# Designing a minibinder for an RNA 2',3'-cyclic phosphodiesterase

The target is RNA 2',3'-cyclic phosphodiesterase from a Spirochaetota bacterium.

Target sequence: MNRLFIALPIDEGIIQNLKPVYATLSQYDDVLKVVEPSLYHLTLKFIGECEGNVARAIESEFASLRFTILPLPYVVKSIGMFPNSKNPSVIWTAIETNQKSINELVTCIQNFTKKYGIKEEDRPFVPHLTLARIRKGRKLTETIHKRLQTFATQEFGSATFPRVILFSSKLTPQGPVYTELQEINFKS

Starting binder: MSDYDLEFKSEDVAYMFAQAFLYADGNPEEDEDSRKLLKILDNYLETGNYEEFKKDLQEFLLDYMEN

Every structure and binding change here is a computational prediction, unconfirmed by measurement.

## Helix 3, helix 1 and the loops

Q: What does D63Y/Y64T do in the binder's helix 3?

A: The variant is predicted to bind much more weakly than the parent sequence, here the starting binder. D63 forms a salt bridge with target K136, while Y64 packs against target R135 and K136 and hydrogen-bonds to the nearby backbone. The mutations remove that charge and ring, but with no reliable pose, the cause is uncertain.

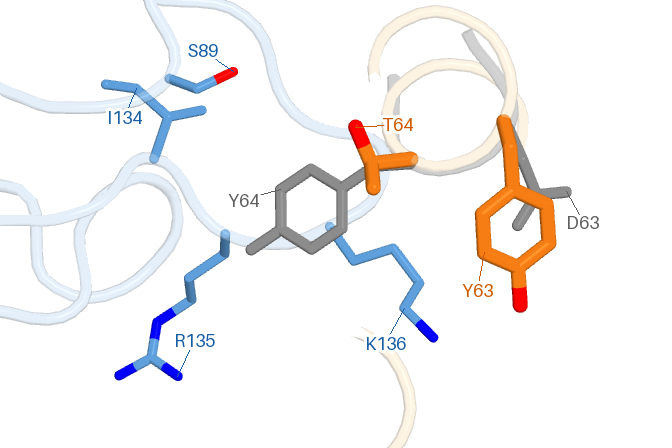
D63Y/Y64T near target I134, R135 and K136, with old side chains gray, new ones orange and target residues blue. Each close-up shows one of several predicted models, with close polar atoms joined by dashes; only those that persist from model to model count as bonds in the text.

Q: How does M16F/E29D fare?

A: It is far less likely to bind, by the model, and its placement is unclear. M16 lies against target F82 and V126, whereas E29 has no steady partner. A rigid ring at 16 may crowd the site.

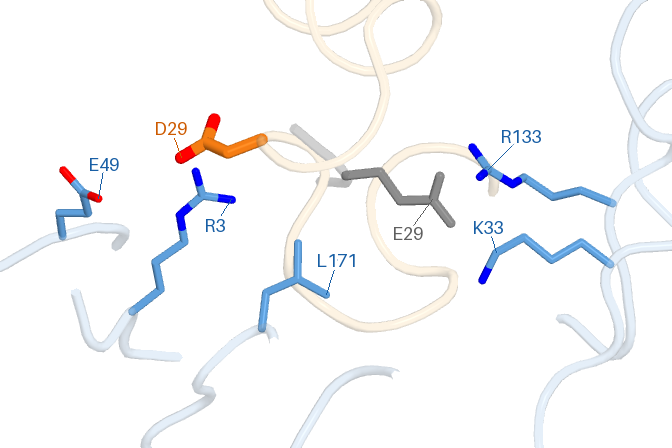
E29D overlaid on the parent's pose, near target R3, K33 and E49.

Q: What about D25S/E29P/D33N?

A: Predicted binding is much weaker, with no dependable pose. D25 pairs with target K33 and D33 with target K136. Neutral replacements cannot form those salt bridges, and proline may also reshape the loop.

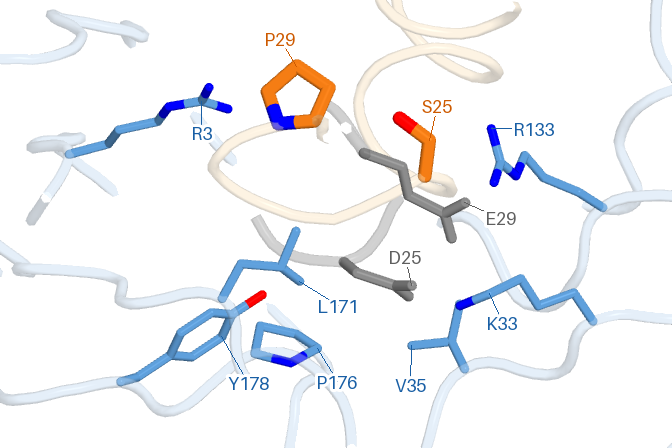
D25S/E29P overlaid on the parent's pose, near target R3, K33 and Y178.

Q: Does G26K/L45A/Y64F help?

A: No, it is predicted to bind far more weakly and cannot be placed with confidence. G26 makes a backbone hydrogen bond to target Y178, and L45 rests on target E121. Losing glycine's flexibility, leucine's bulk or Y64's hydroxyl could each matter.

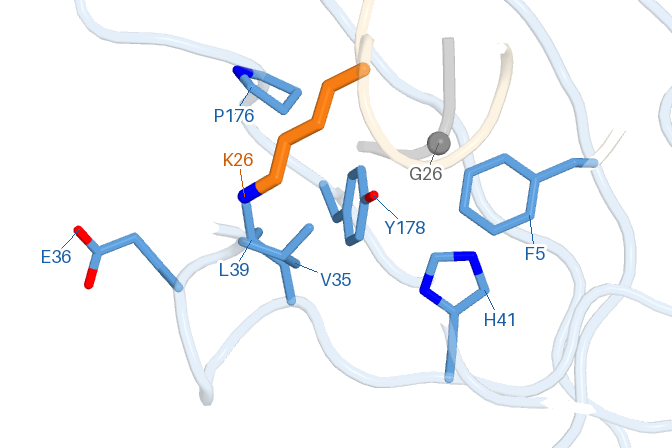
G26K overlaid on the parent's pose, near target V35, H41 and Y178.

## Helix 1 and its neighbors

Q: What follows from Y15L/L61W?

A: The model rates binding less likely and offers no firm pose. Y15 hydrogen-bonds to target E121 and packs against it and R123, while L61 touches target P83. Leucine lacks the flat ring, and tryptophan may be too large at 61.

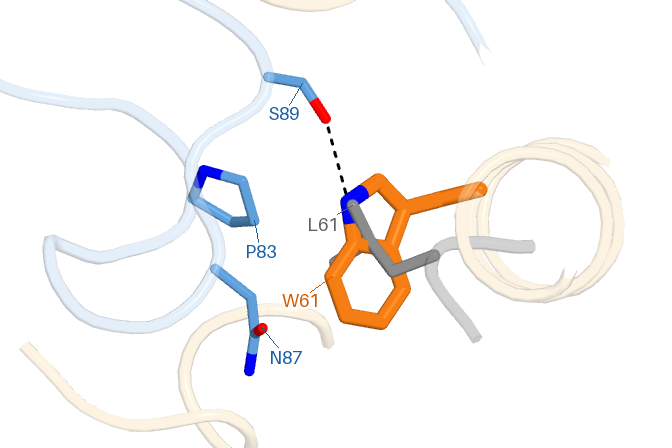
L61W beside target P83, N87 and S89.

Q: And F17V/A24G?

A: This pair is predicted to bind much more weakly, its position unresolved. F17 covers hydrophobic target residues F82 and V90, and A24 meets target T130. Both mutations shrink the contact surface and could destabilize helix 1.

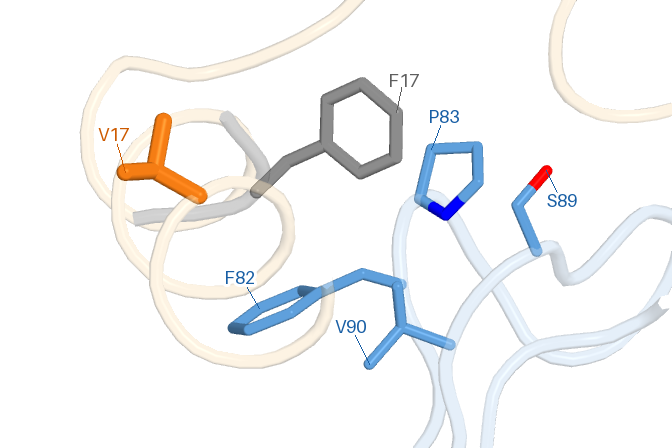
F17V overlaid on the parent's pose, near target F82 and V90.

Q: How does D5N/G26D change things?

A: It is less likely to bind, by the model. Both original residues hydrogen-bond through backbone, D5 with target N84 and G26 with target Y178. The new side chains might disturb these loops, though no trustworthy pose shows it.

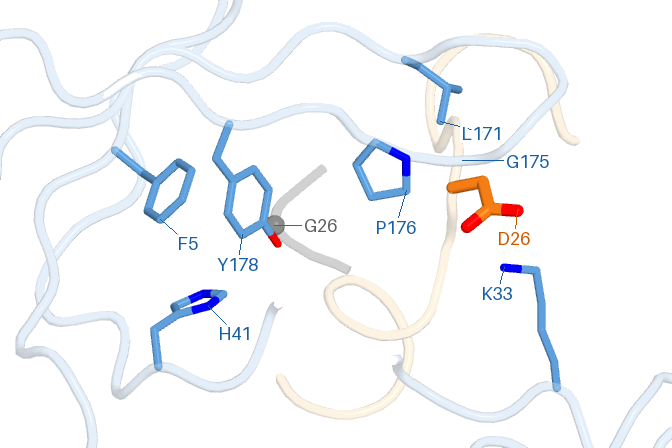
G26D overlaid on the parent's pose, near target H41, P176 and Y178.

Q: What happens with F17L/N67Y?

A: Much weaker binding is predicted, without a settled pose. N67 only grazes target K136 and G137, so suspicion falls on 17, where leucine may cover target F82 and V90 less well than a ring.

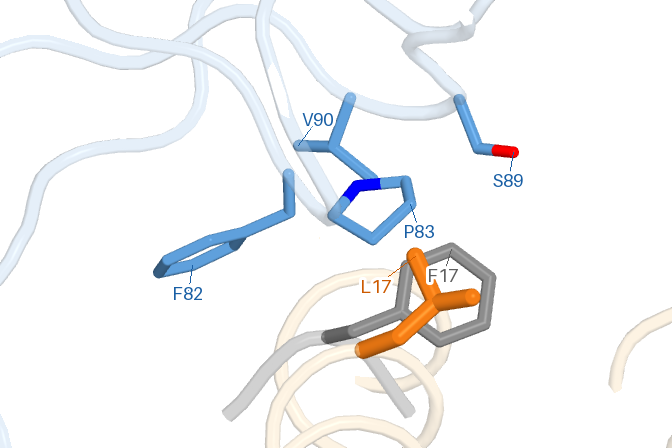
F17L beside target F82 and V90.

Q: Where does G26L/N27Y/E30W lead?

A: The variant is far less likely to bind, by the model, and has no clear placement. N27 hardly reaches the target, but E30 pairs with target R3 and rests on L171. The mutations remove that charge and may overfill the loop.

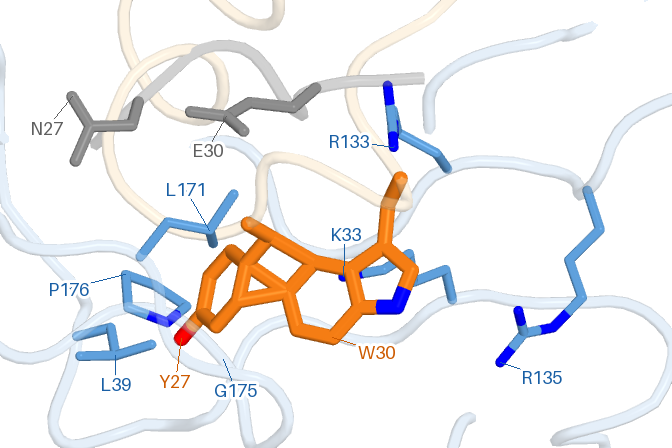
N27Y/E30W overlaid on the parent's pose, near target K33, R133 and L171.

## The face against target F82 and V90

Q: What is the effect of M16L/A20V/G48A?

A: It is predicted to bind more weakly. L16 still touches target F82 and V126, and position 48 has no steady contact before or after. V20 keeps alanine's contacts with target F82 and H128 and adds V90, which the binder's F17 loses. The branched valine may displace a useful ring.

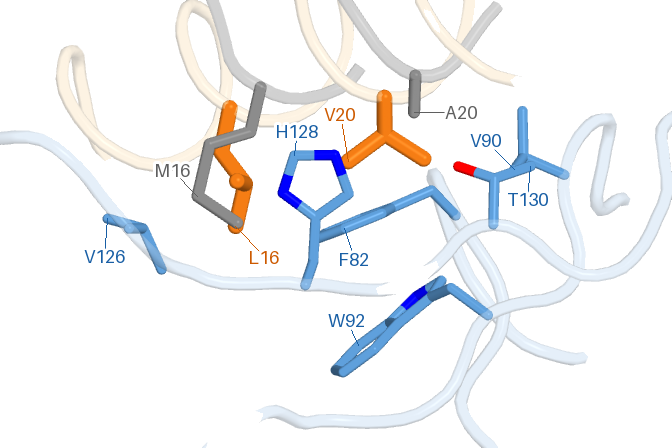
M16L/A20V among target F82, V90, V126 and H128.

Q: How about M16F/D25K?

A: Binding is far less likely, by the model, and no convincing pose emerges. Lysine puts a positive charge where D25 pairs with target K33, inviting repulsion, while F16 may again crowd target F82 and V126.

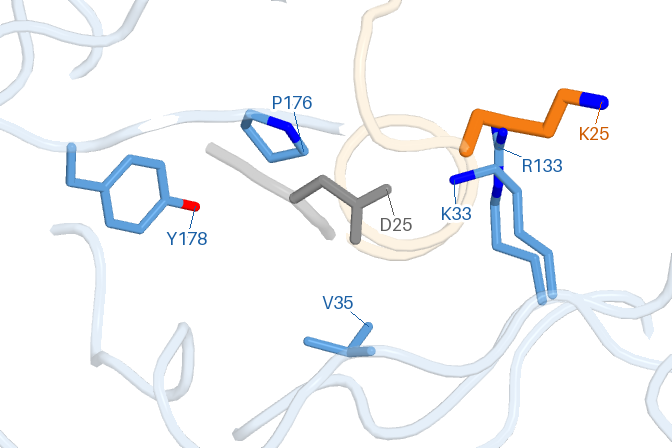
D25K overlaid on the parent's pose, near target K33 and R133.

Q: What comes of F8Y/V13L/F21L?

A: The model predicts much weaker binding and leaves the pose uncertain. F8 touches target P83, V13 touches target F82, and F21 lies on target V90 and R133. Losing the ring at 21 is one possible cause among three.

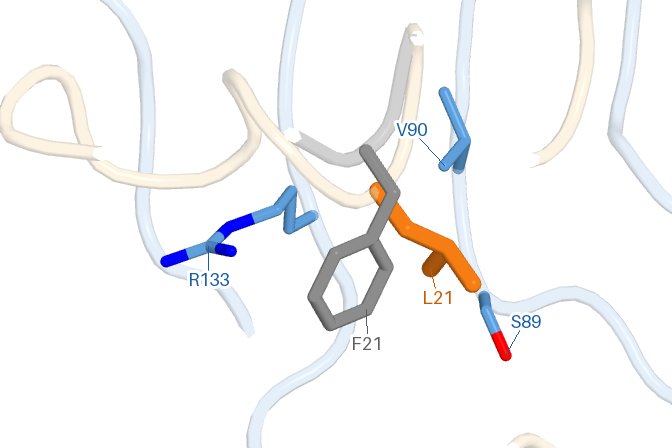
F21L overlaid on the parent's pose, near target S89, V90 and R133.

Q: What does M16A/F21W do?

A: It is predicted to bind more tightly and becomes the parent sequence. A16 still reaches target F82 and V126. W21 keeps the packing on target V90 and R133, though the backbone hydrogen bond to R133 goes. Elsewhere, Y23 gains target T43 and D63 loses its salt bridge. A smaller residue at 16 and a broader ring at 21 may seat the helix better, but this step cannot separate them.

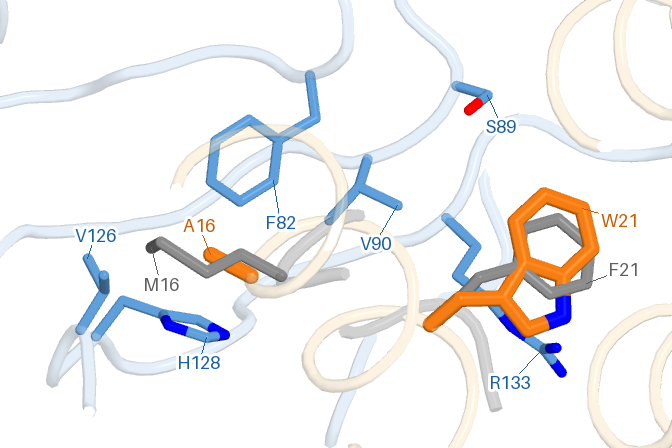
M16A/F21W among target F82, V90, V126 and R133.

## The helical face and its rim

Q: How does F17V/L61F/M65H compare with the parent sequence?

A: It is predicted to bind far more weakly. V17 keeps target F82 but trades V90 for P83, and F61 shifts from target P83 to S89. Position 65 leaves target N87, with histidine hydrogen-bonding to target S89 and the R138 backbone. These new bonds may not repay the lost hydrophobic cover.

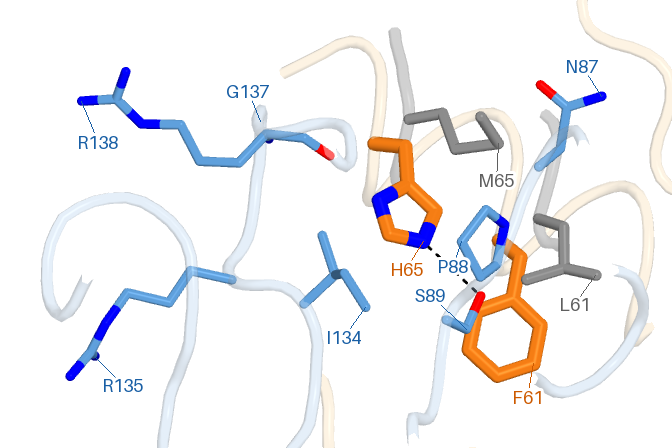
L61F/M65H near target S89, I134 and R138.

Q: What about D12N/E30D/M65L?

A: By the model, this variant is less likely to bind. N12 keeps the contact with target P124. In the current parent, E30 pairs with target K33 and touches L171, but the shorter D30 holds neither. L65 gives up target N87 and only brushes G137 and R138. Reduced reach may explain the decline.

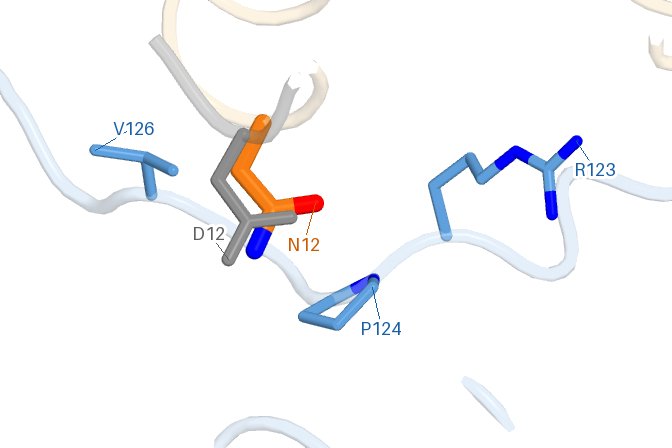
D12N beside target R123, P124 and V126.

Q: How does F17M/E46V turn out?

A: Predicted binding is far weaker. M17 retains target F82 but loses V90, and V46 gives up glutamate's salt bridge with target K119. Either loss could contribute, although every tested replacement of F17 so far accompanies a large drop.

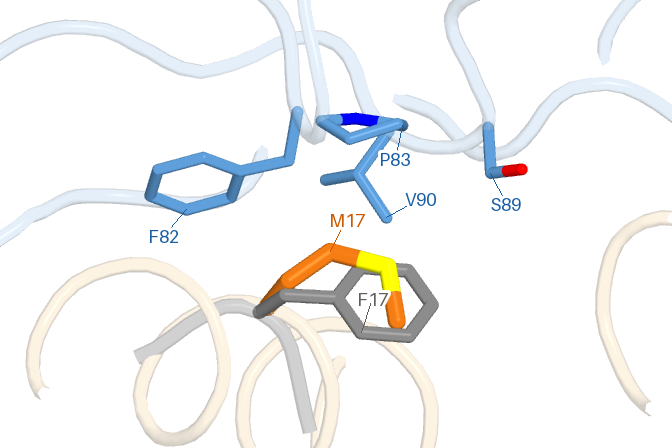
F17M beside target F82, P83 and V90.

Q: What results from F8L/L45M/Y64P?

A: It is much less likely to bind, by the model, with no credible pose. F8 rests on target P83, and L45 on target K119 and E121. Proline removes Y64's ring and could distort the helix where it hydrogen-bonds to the target backbone at I134, K136 and G137.

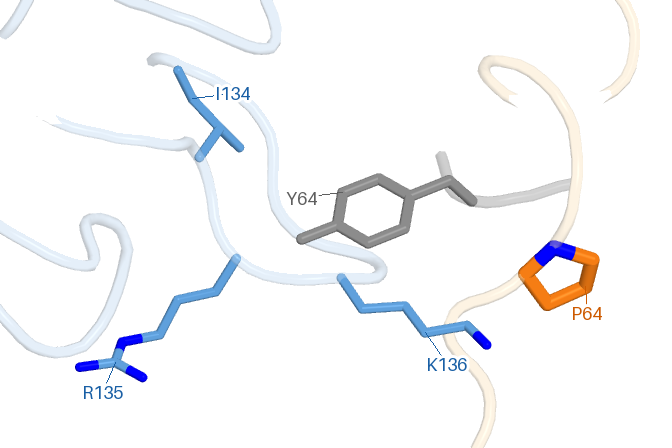
Y64P overlaid on the parent's pose, near target I134, R135 and K136.

Q: And D12A/V13Y/Y15F?

A: This variant is predicted to bind more tightly and becomes the parent sequence. Where V13 touches only target F82, Y13 also reaches W92 and V126. F15 keeps the packing on target E121, and A12 loosens the contact with target P124. Elsewhere, W21 gains hydrogen bonds to target S89 and R133, while A20 loses one to target T130. Wider hydrophobic coverage by Y13 is a plausible, though unisolated, cause.

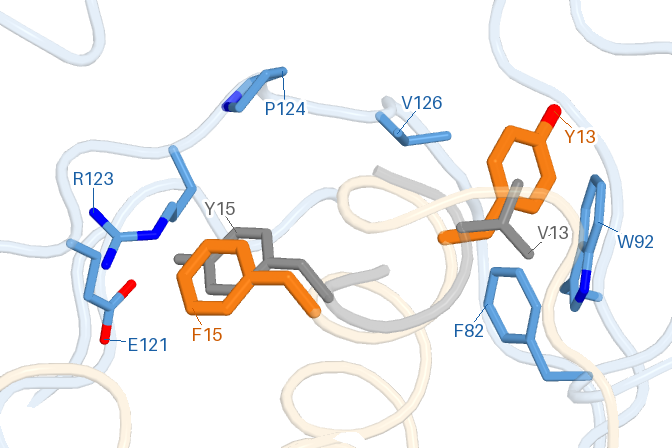
V13Y/Y15F among target F82, W92, E121 and V126.

## What this target wants from a binder

The best design carries D12A/V13Y/Y15F/M16A/F21W and is predicted to bind far more tightly than the start, with a confidently modelled interface.

Final binder: MSDYDLEFKSEAYAFAFAQAWLYADGNPEEDEDSRKLLKILDNYLETGNYEEFKKDLQEFLLDYMEN

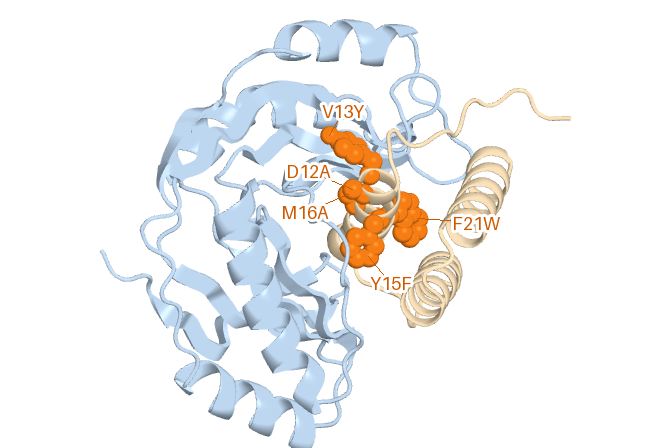
The final complex, with the target pale blue, the binder pale orange and side chains that differ from the start as orange spheres.

Every step changes several residues, so these preferences are inferences. The predictions favor a helix 1 that mixes large rings with small side chains. Binder Y13, F17 and W21 cover target F82, W92, V126, V90 and R133, while alanines at 16, 20 and 24 probably let the helix sit close. A ring at 15 suits target E121, apparently without needing a hydroxyl.

Around this core, the predictions favor acids facing the target's positive charges: D25 with K33 and R133, D33 with K136, D5 with K86, and E11 with R123. They also favor keeping binder G26 in the loop, and Y64 against the target stretch from I134 to G137.

The changes to avoid, by the model, are nonaromatic residues at binder positions 15, 17 or 21, more bulk at 16 or 20, loss of the acid at 25, and replacement of G26 or Y64.